# Shaping a minibinder against a UspA domain protein

The starting design is a 63-residue minibinder that rests one strand and one helix against its target, a UspA domain protein from Acidaminococcus. Every structure and outcome here comes from computation, and no affinity has been measured.

Target sequence: MFKKFLVPIDGSQTSFRALETAADMAKAVGGELIVIHVVPSNKVNQLIVVGNKPVKDTSVKPTQIGKMVLDTAKDKLKDFAGAAEFDMEFGDAAEMAVTVAREKGADAIVIGKRGLSGVEEFLLGSVSSKVAQLSPVPVIIVK

Starting design: MRREFGLEDLIVAIKDRDGRPTLFPFDEDTVMAFAPPDEDRSPESLIRIALDYLERAVERLQQ

Backbone model:
């Protein structure tokens, strides 16, 4: 029985539709939500490798955006009666989604078909495709 | 009575025994074809039936 749903979000309309769909599913079964935003590793790697550059200015902007995304998710779920957890993660979005799902015991991952870098309507985005390949649990892809 | 919800906007991925993801559409008509004949189309009922179908699909693909 599905009771705990992991929802990676990136601020796109599609990711918030996935969040709303996951909330509907959790409500129907008395389940829980784990909502994550993953700061991409390519930006983190740029900050680390640039030597003495002021990486704080660059990294603060991605984490500030991540906080806004998570705060938006909290607002969308303000009337959700079940348990909801909100976390910021760092690294590859697909790998972190699978890792957190395993660590928190999620029964399914609910993810948008495309993120901010959307492609044509019949193709999965790179994150959702990789999550589908990596996940040990069902992946529910919201168009 | 008609209910609005996002089931018709879903694709589901489940790994088979070989580790390959199987993708299939997951819409109201597919869910209702699985359901008992007299099941209503309320959003809660459709979600429950969809999740039951998904659980059975996982079991079939892992056999």
């Amino acid at each position: 029985m599905f009771k705990k749903f992991l929802v990676p979000i990136d601020g796109s309309q599609t990711s918030f539709r996935a969040l709303e769909t996951a909330a509907d599913m959790a409500k129907a079964v008395g389940g829980e939500l784990i909502v994550i935003h993953v700061v991409p590793s390519n930006k983190v790697n740029q900050l680390i490798v640039v030597g003495n550059k002021p990486v704080k200015d660059t990294s603060v902007k991605p984490t500030q955006i991540g906080k806004m995304v998570l705060d938006t998710a909290k607002d969308k779920l303000k009337d959700f009666a079940g348990a909801a957890e909100f976390d910021m993660e760092f690294g590859d979005a697909a790998e972190m989604a699978v890792t957190v799902a395993r660590e928190k015991g999620a029964d399914a991952i609910v993810i948008g078909k495309r993120g901010l870098s959307g492609v044509e309507e019949f193709l999965l985005g790179s994150v959702s495709s990789k999550v589908a390949q990596l996940s040990p649990v069902p992946v529910i892809i919201v168009k | 009575m008609r209910r609005e919800f996002g089931l018709e906007d879903l694709i589901v991925a489940i790994k088979d025994r070989d580790g390959r993801p199987t993708l299939f559409p997951f819409d109201e008509d597919t869910v209702m074809a699985f359901a008992p004949p007299d099941e209503d189309r309320s959003p809660e009922s459709l979600i429950r039936i969809a999740l039951d179908y998904l659980e059975r699909a996982v079991e079939r693909l892992q056999q």

The binder's first strand and the loop before it pair with the target backbone: binder D9, I11 and A13 hydrogen-bond to target K143, I141 and V139, respectively. Binder L10 lies against target I140 and V142, and binder K15 reaches target Q133 and L134. From the binder's second helix, I47, L51, L54 and V58 cover a largely nonpolar surface that includes target F2, F5, M25, P138 and I140.

Each mutant is made from the incumbent, the best design so far, and compared with it. Replacements carry forward only when their mutant becomes the incumbent.

## The first strand and the helix near the target's N-terminus

What does D9->E/E28->P do to the starting design? Computed binding stays about level. Binder D9's backbone hydrogen bond to target K143 gives way to a glancing contact with target I141 and K143, apparently at little cost. Binder position 28 has no lasting contact with the target in either form.

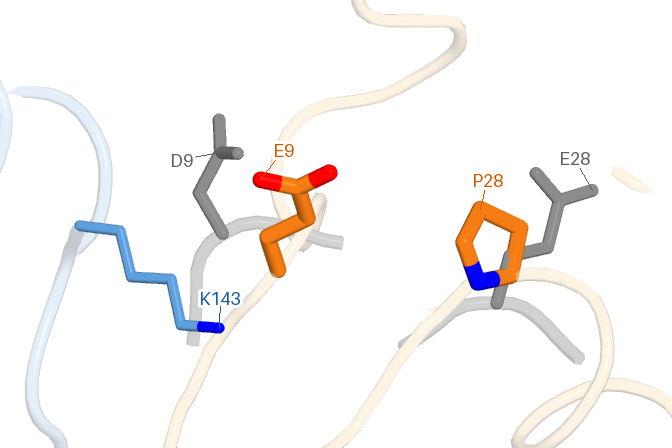
The D9->E/E28->P mutant near target K143, with old side chains in gray, new ones in orange and target residues in blue. The close-ups each come from a single predicted structure, whose polar contacts are dashed; the description keeps to bonds found in a majority of the models.

Does shortening an acid with E55->D matter? Predicted binding hardly moves. Binder E55 hydrogen-bonds to the backbone of target M1, whereas D55 leans on target F2, which suggests that this bond is dispensable.

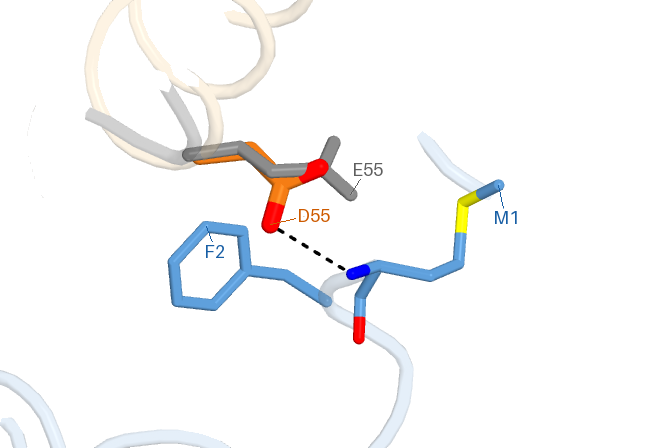
E55->D beside target M1 and F2.

What follows from removing a charge with D9->Q? Computed binding is much the same. The glutamine rests against target K143 without the earlier backbone bond. Acid and amide thus both seem acceptable in this loop.

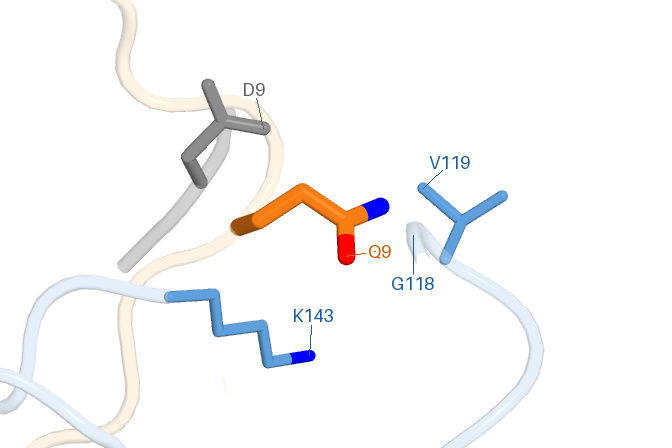
D9->Q with target G118, V119 and K143.

How does the small serine of E55->S fare? Modelled binding holds steady. S55 gives up the bond to target M1 and only grazes target M1 and F2, while binder D52 comes into contact with that methionine. Again, little seems to depend on the glutamate.

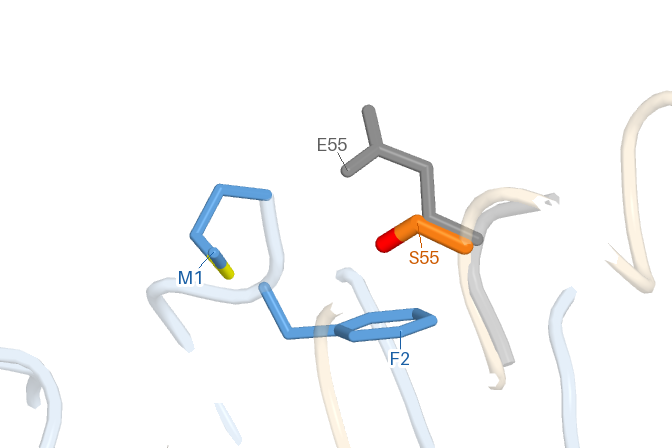
E55->S next to target M1 and F2.

What happens with L7->P/K15->V? Computed binding goes down sharply, and the mutant cannot be placed reliably on the target. In the incumbent, L7 has no stable target contact, while K15 touches target Q133 and L134 and hydrogen-bonds to their backbone. A valine side chain cannot make such bonds, and proline may distort the loop, so either replacement could be responsible.

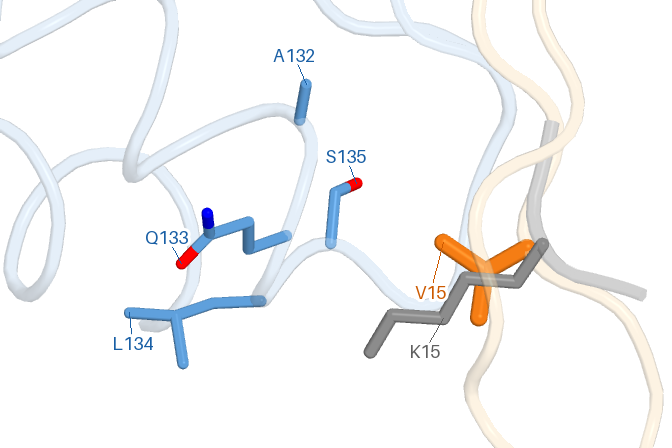
K15->V with target A132, Q133, L134 and S135.

What about two amides on the helix, L54->N/E55->Q? Predicted binding goes far down, leaving no dependable model of the complex. Binder L54 normally nestles among target F2, P138 and I140, a greasy patch that offers asparagine few hydrogen-bond partners. Since other mutants lose E55's bond to target M1 harmlessly, N54 is the likelier cause, though it is not tested alone.

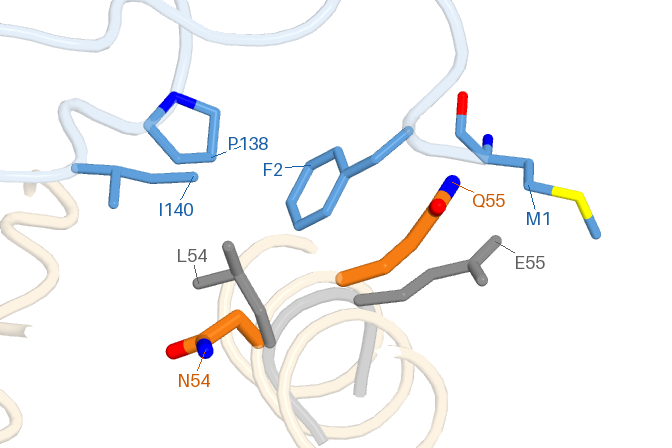
L54->N/E55->Q with target M1, F2, P138 and I140.

How does the strand respond to A13->M? Computed binding is essentially unchanged. Like alanine, methionine touches target A132 and keeps the backbone bond to target V139. The longer side chain finds no new partner, and binder K15 loses touch with target L134.

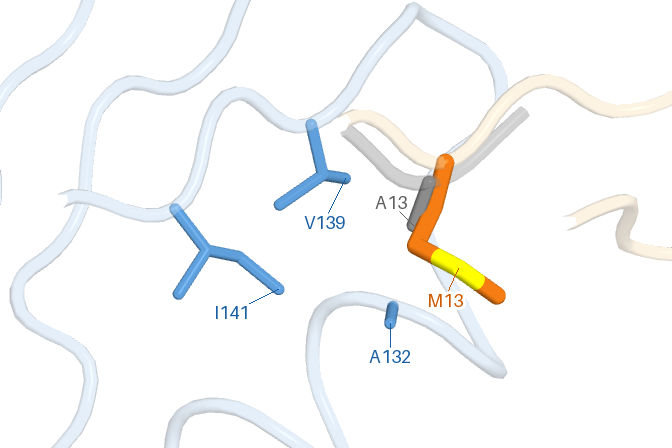
A13->M among target A132, V139 and I141.

## Around target D24, Q133 and P138

What comes of P43->R, early in the second helix? Computed binding goes up, and this mutant becomes the incumbent. Proline makes no sustained contact with the target, but arginine forms a salt bridge with target D24. That pairing of opposite charges beside the nonpolar surface probably explains the gain.

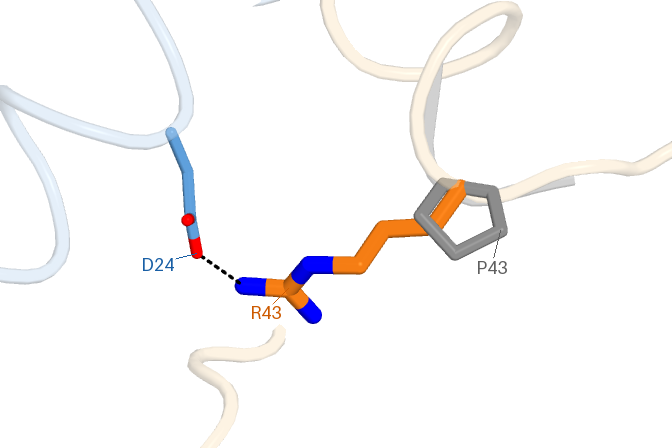
P43->R beside target D24.

Where does R2->Y/I47->E/L54->R lead? Modelled binding goes down steeply, with no trustworthy placement of the binder. The incumbent's R2 forms a salt bridge with target D24, its I47 lies on target D24, M25 and A28, and its L54 covers target F2, P138 and I140. The mutant would remove that bridge, bring an acid toward an acid and push a charge into a nonpolar patch. Any of these could contribute.

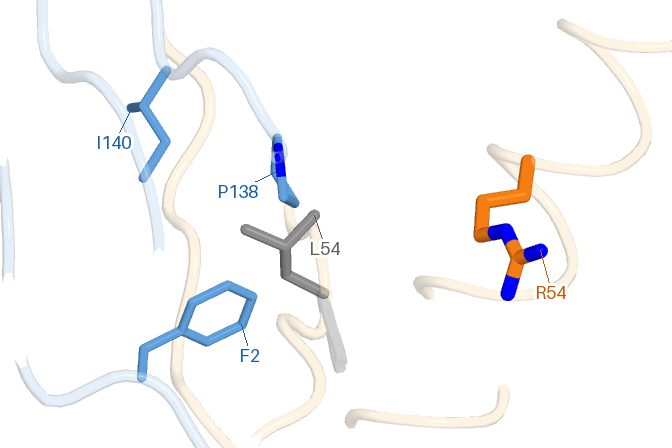
L54->R, with the mutant laid onto the earlier design's pose, near target F2, P138 and I140.

What is the effect of P21->F/R43->E? Computed binding goes down. On the binder's second strand, F21 settles against target A132 and Q133, which proline only brushes. E43, however, puts a negative charge near target D24 in place of the salt bridge, and this plausibly outweighs anything the ring adds.

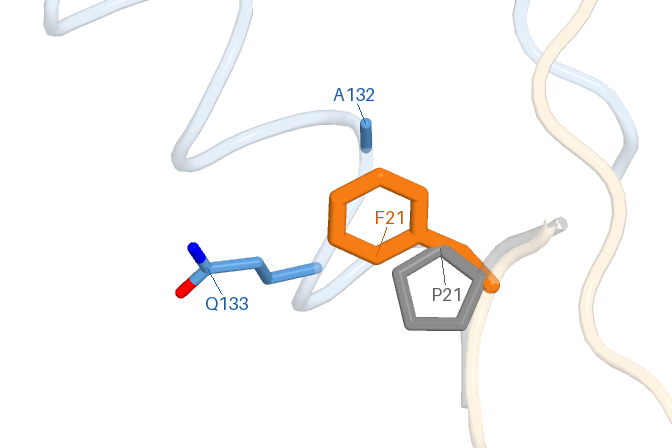
P21->F against target A132 and Q133.

Does the extra carbon of V58->I register? Predicted binding remains about where it is. Isoleucine keeps valine's contact with target P138 and also reaches target M1 and F2. Meanwhile binder K15 loses contacts with target Q133 and L134, so gains and losses may cancel.

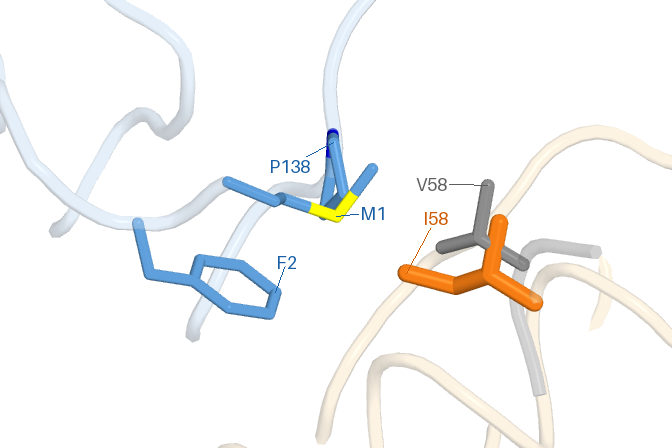
V58->I with target M1, F2 and P138.

How does K15->R/P21->V compare? Computed binding goes up, making this mutant, which retains R43, the incumbent. R15 keeps lysine's hydrogen bond to the backbone of target Q133 but loses its other contacts there and at target L134. V21 turns proline's faint touch on target A132 and Q133 into close packing. That packing is a plausible source of the gain, but neither replacement is tested separately.

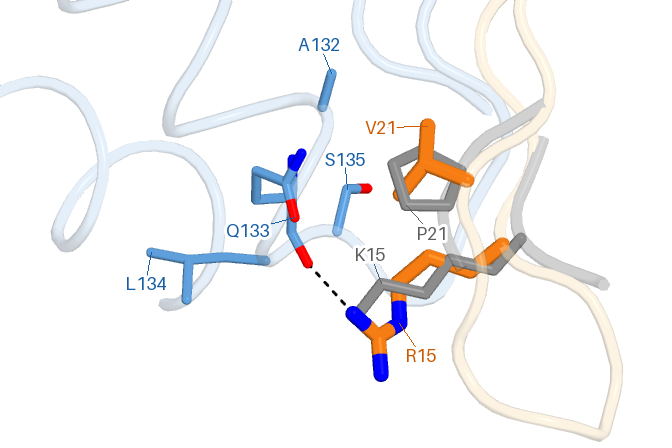
K15->R/P21->V alongside target A132, Q133, L134 and S135.

What does an aromatic ring do in R43->Y? Modelled binding goes down. Tyrosine lies against target D24 and hydrogen-bonds to it, but cannot supply arginine's charge. Binder R2 also loses its salt bridge to that aspartate as binder R3 gains one. Taken with proline and glutamate at position 43, this suggests that a positive charge suits the site.

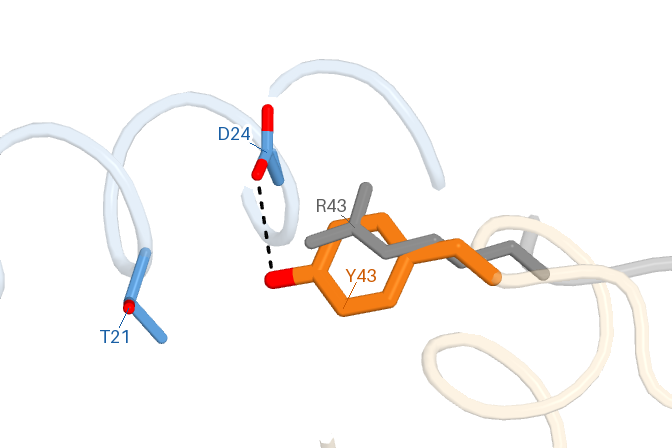
R43->Y near target T21 and D24.

## Along the paired strand and the second helix

How does a polar side chain on the strand, I14->N, turn out? Computed binding goes down. Isoleucine only skims target P138, and asparagine skims target V137 and P138, so direct contacts explain little. Binder F5 loses target M25 and binder L54 loses target P138, hinting that I14 supports the binder's shape.

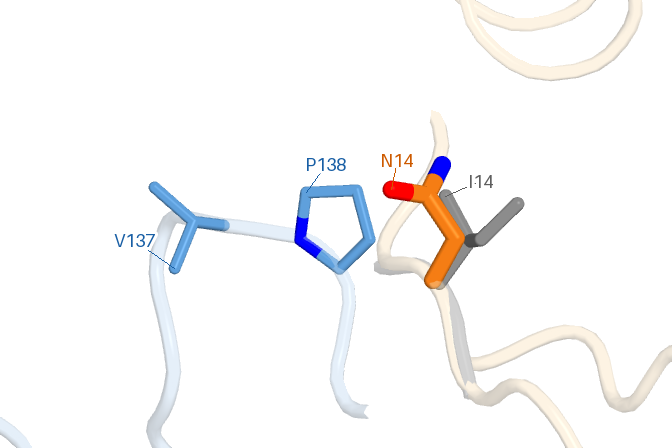
I14->N beside target V137 and P138.

What results from D9->G/E55->V? Predicted binding goes down. Glycine loses the backbone bond to target K143, and valine trades the bond to target M1 for packing against target M1 and F2. Earlier mutants shed each bond without penalty, so the cause may instead be a floppier loop or valine's poor fit to a helix. The pair leaves this unresolved.

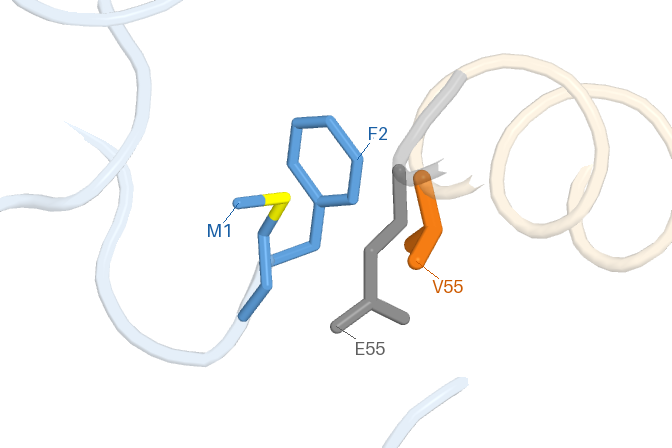
E55->V by target M1 and F2.

Does R48->Y shift the balance? Computed binding shows no clear change. Arginine rests on target A28, whereas tyrosine lies against target M1 and V29, seemingly an even trade. Binder R2 also loses its salt bridge to target D24, suggesting that this bridge matters less than binder R43's.

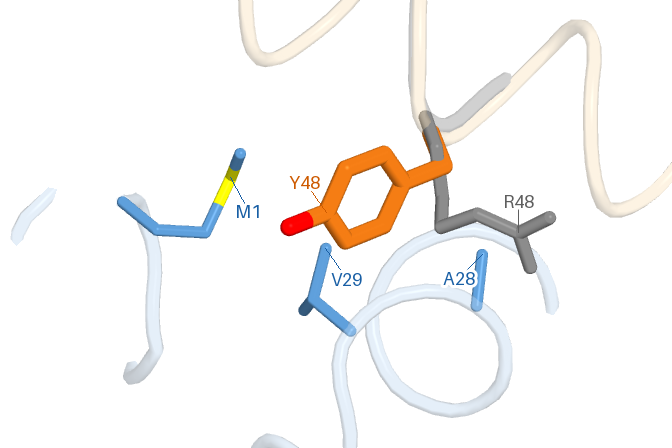
R48->Y among target M1, A28 and V29.

And what of D52->L/L54->I/Q62->R? Computed binding goes up, and all three replacements pass into the new incumbent. I54 covers target F2, P138 and I140 just as leucine does. L52 loses aspartate's slight contact with target M1, and R62, like glutamine, only grazes target P136. Elsewhere, binder E8 gains a hydrogen bond to target T21, and binder I11 packs against target I141. The replaced residues' own contacts do not explain the gain, and none can be credited alone.

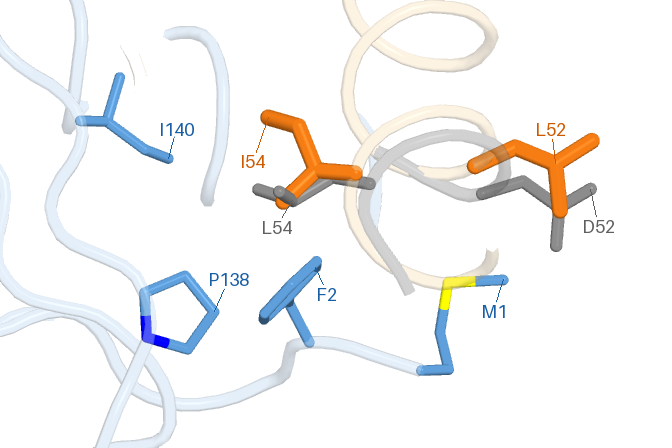
L54->I and D52->L with target M1, F2, P138 and I140.

## The whole interface

The best design overall carries K15->R/P21->V/P43->R/D52->L/L54->I/Q62->R. Its computed binding is far above that of the start, and its interface is predicted with confidence.

Final design: MRREFGLEDLIVAIRDRDGRVTLFPFDEDTVMAFAPPDEDRSRESLIRIALLYIERAVERLRQ

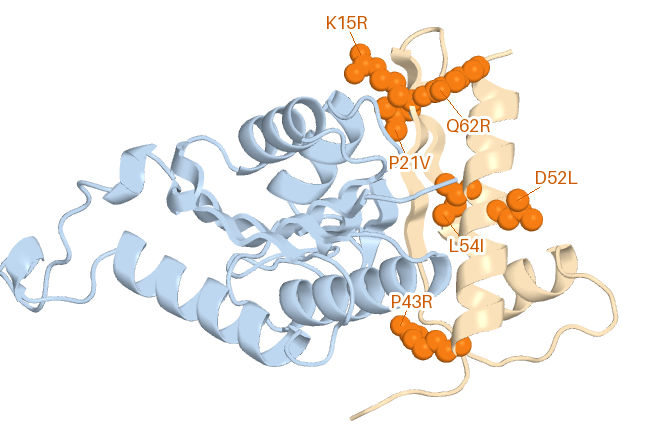
The whole final complex, with the target in pale blue, the binder in pale orange and side chains that differ from the start as orange spheres.

The predictions favor a binder whose strand pairs with target I141 and V139 through the backbone at positions 11 and 13, with nonpolar L10 over target I140 and V142. Beside it, they favor a hydrophobic helix face at binder positions 47, 51, 54 and 58, with leucine or isoleucine at 54. At the rim, binder R43 opposite target D24 is the one gain traced to a single replacement. Near target A132 and Q133, the favored combination is a long hydrogen-bond donor at binder position 15 and valine at 21.

Binder positions 9 and 55 accept several polar side chains, and extra bulk at 13 or 58 brings no clear predicted benefit. The predictions argue against losing the positive charge at 43 or putting asparagine at 14. Less directly, since these come in combination, they also warn against polar or charged residues at 47 and 54, and against the pairs L7->P/K15->V and D9->G/E55->V.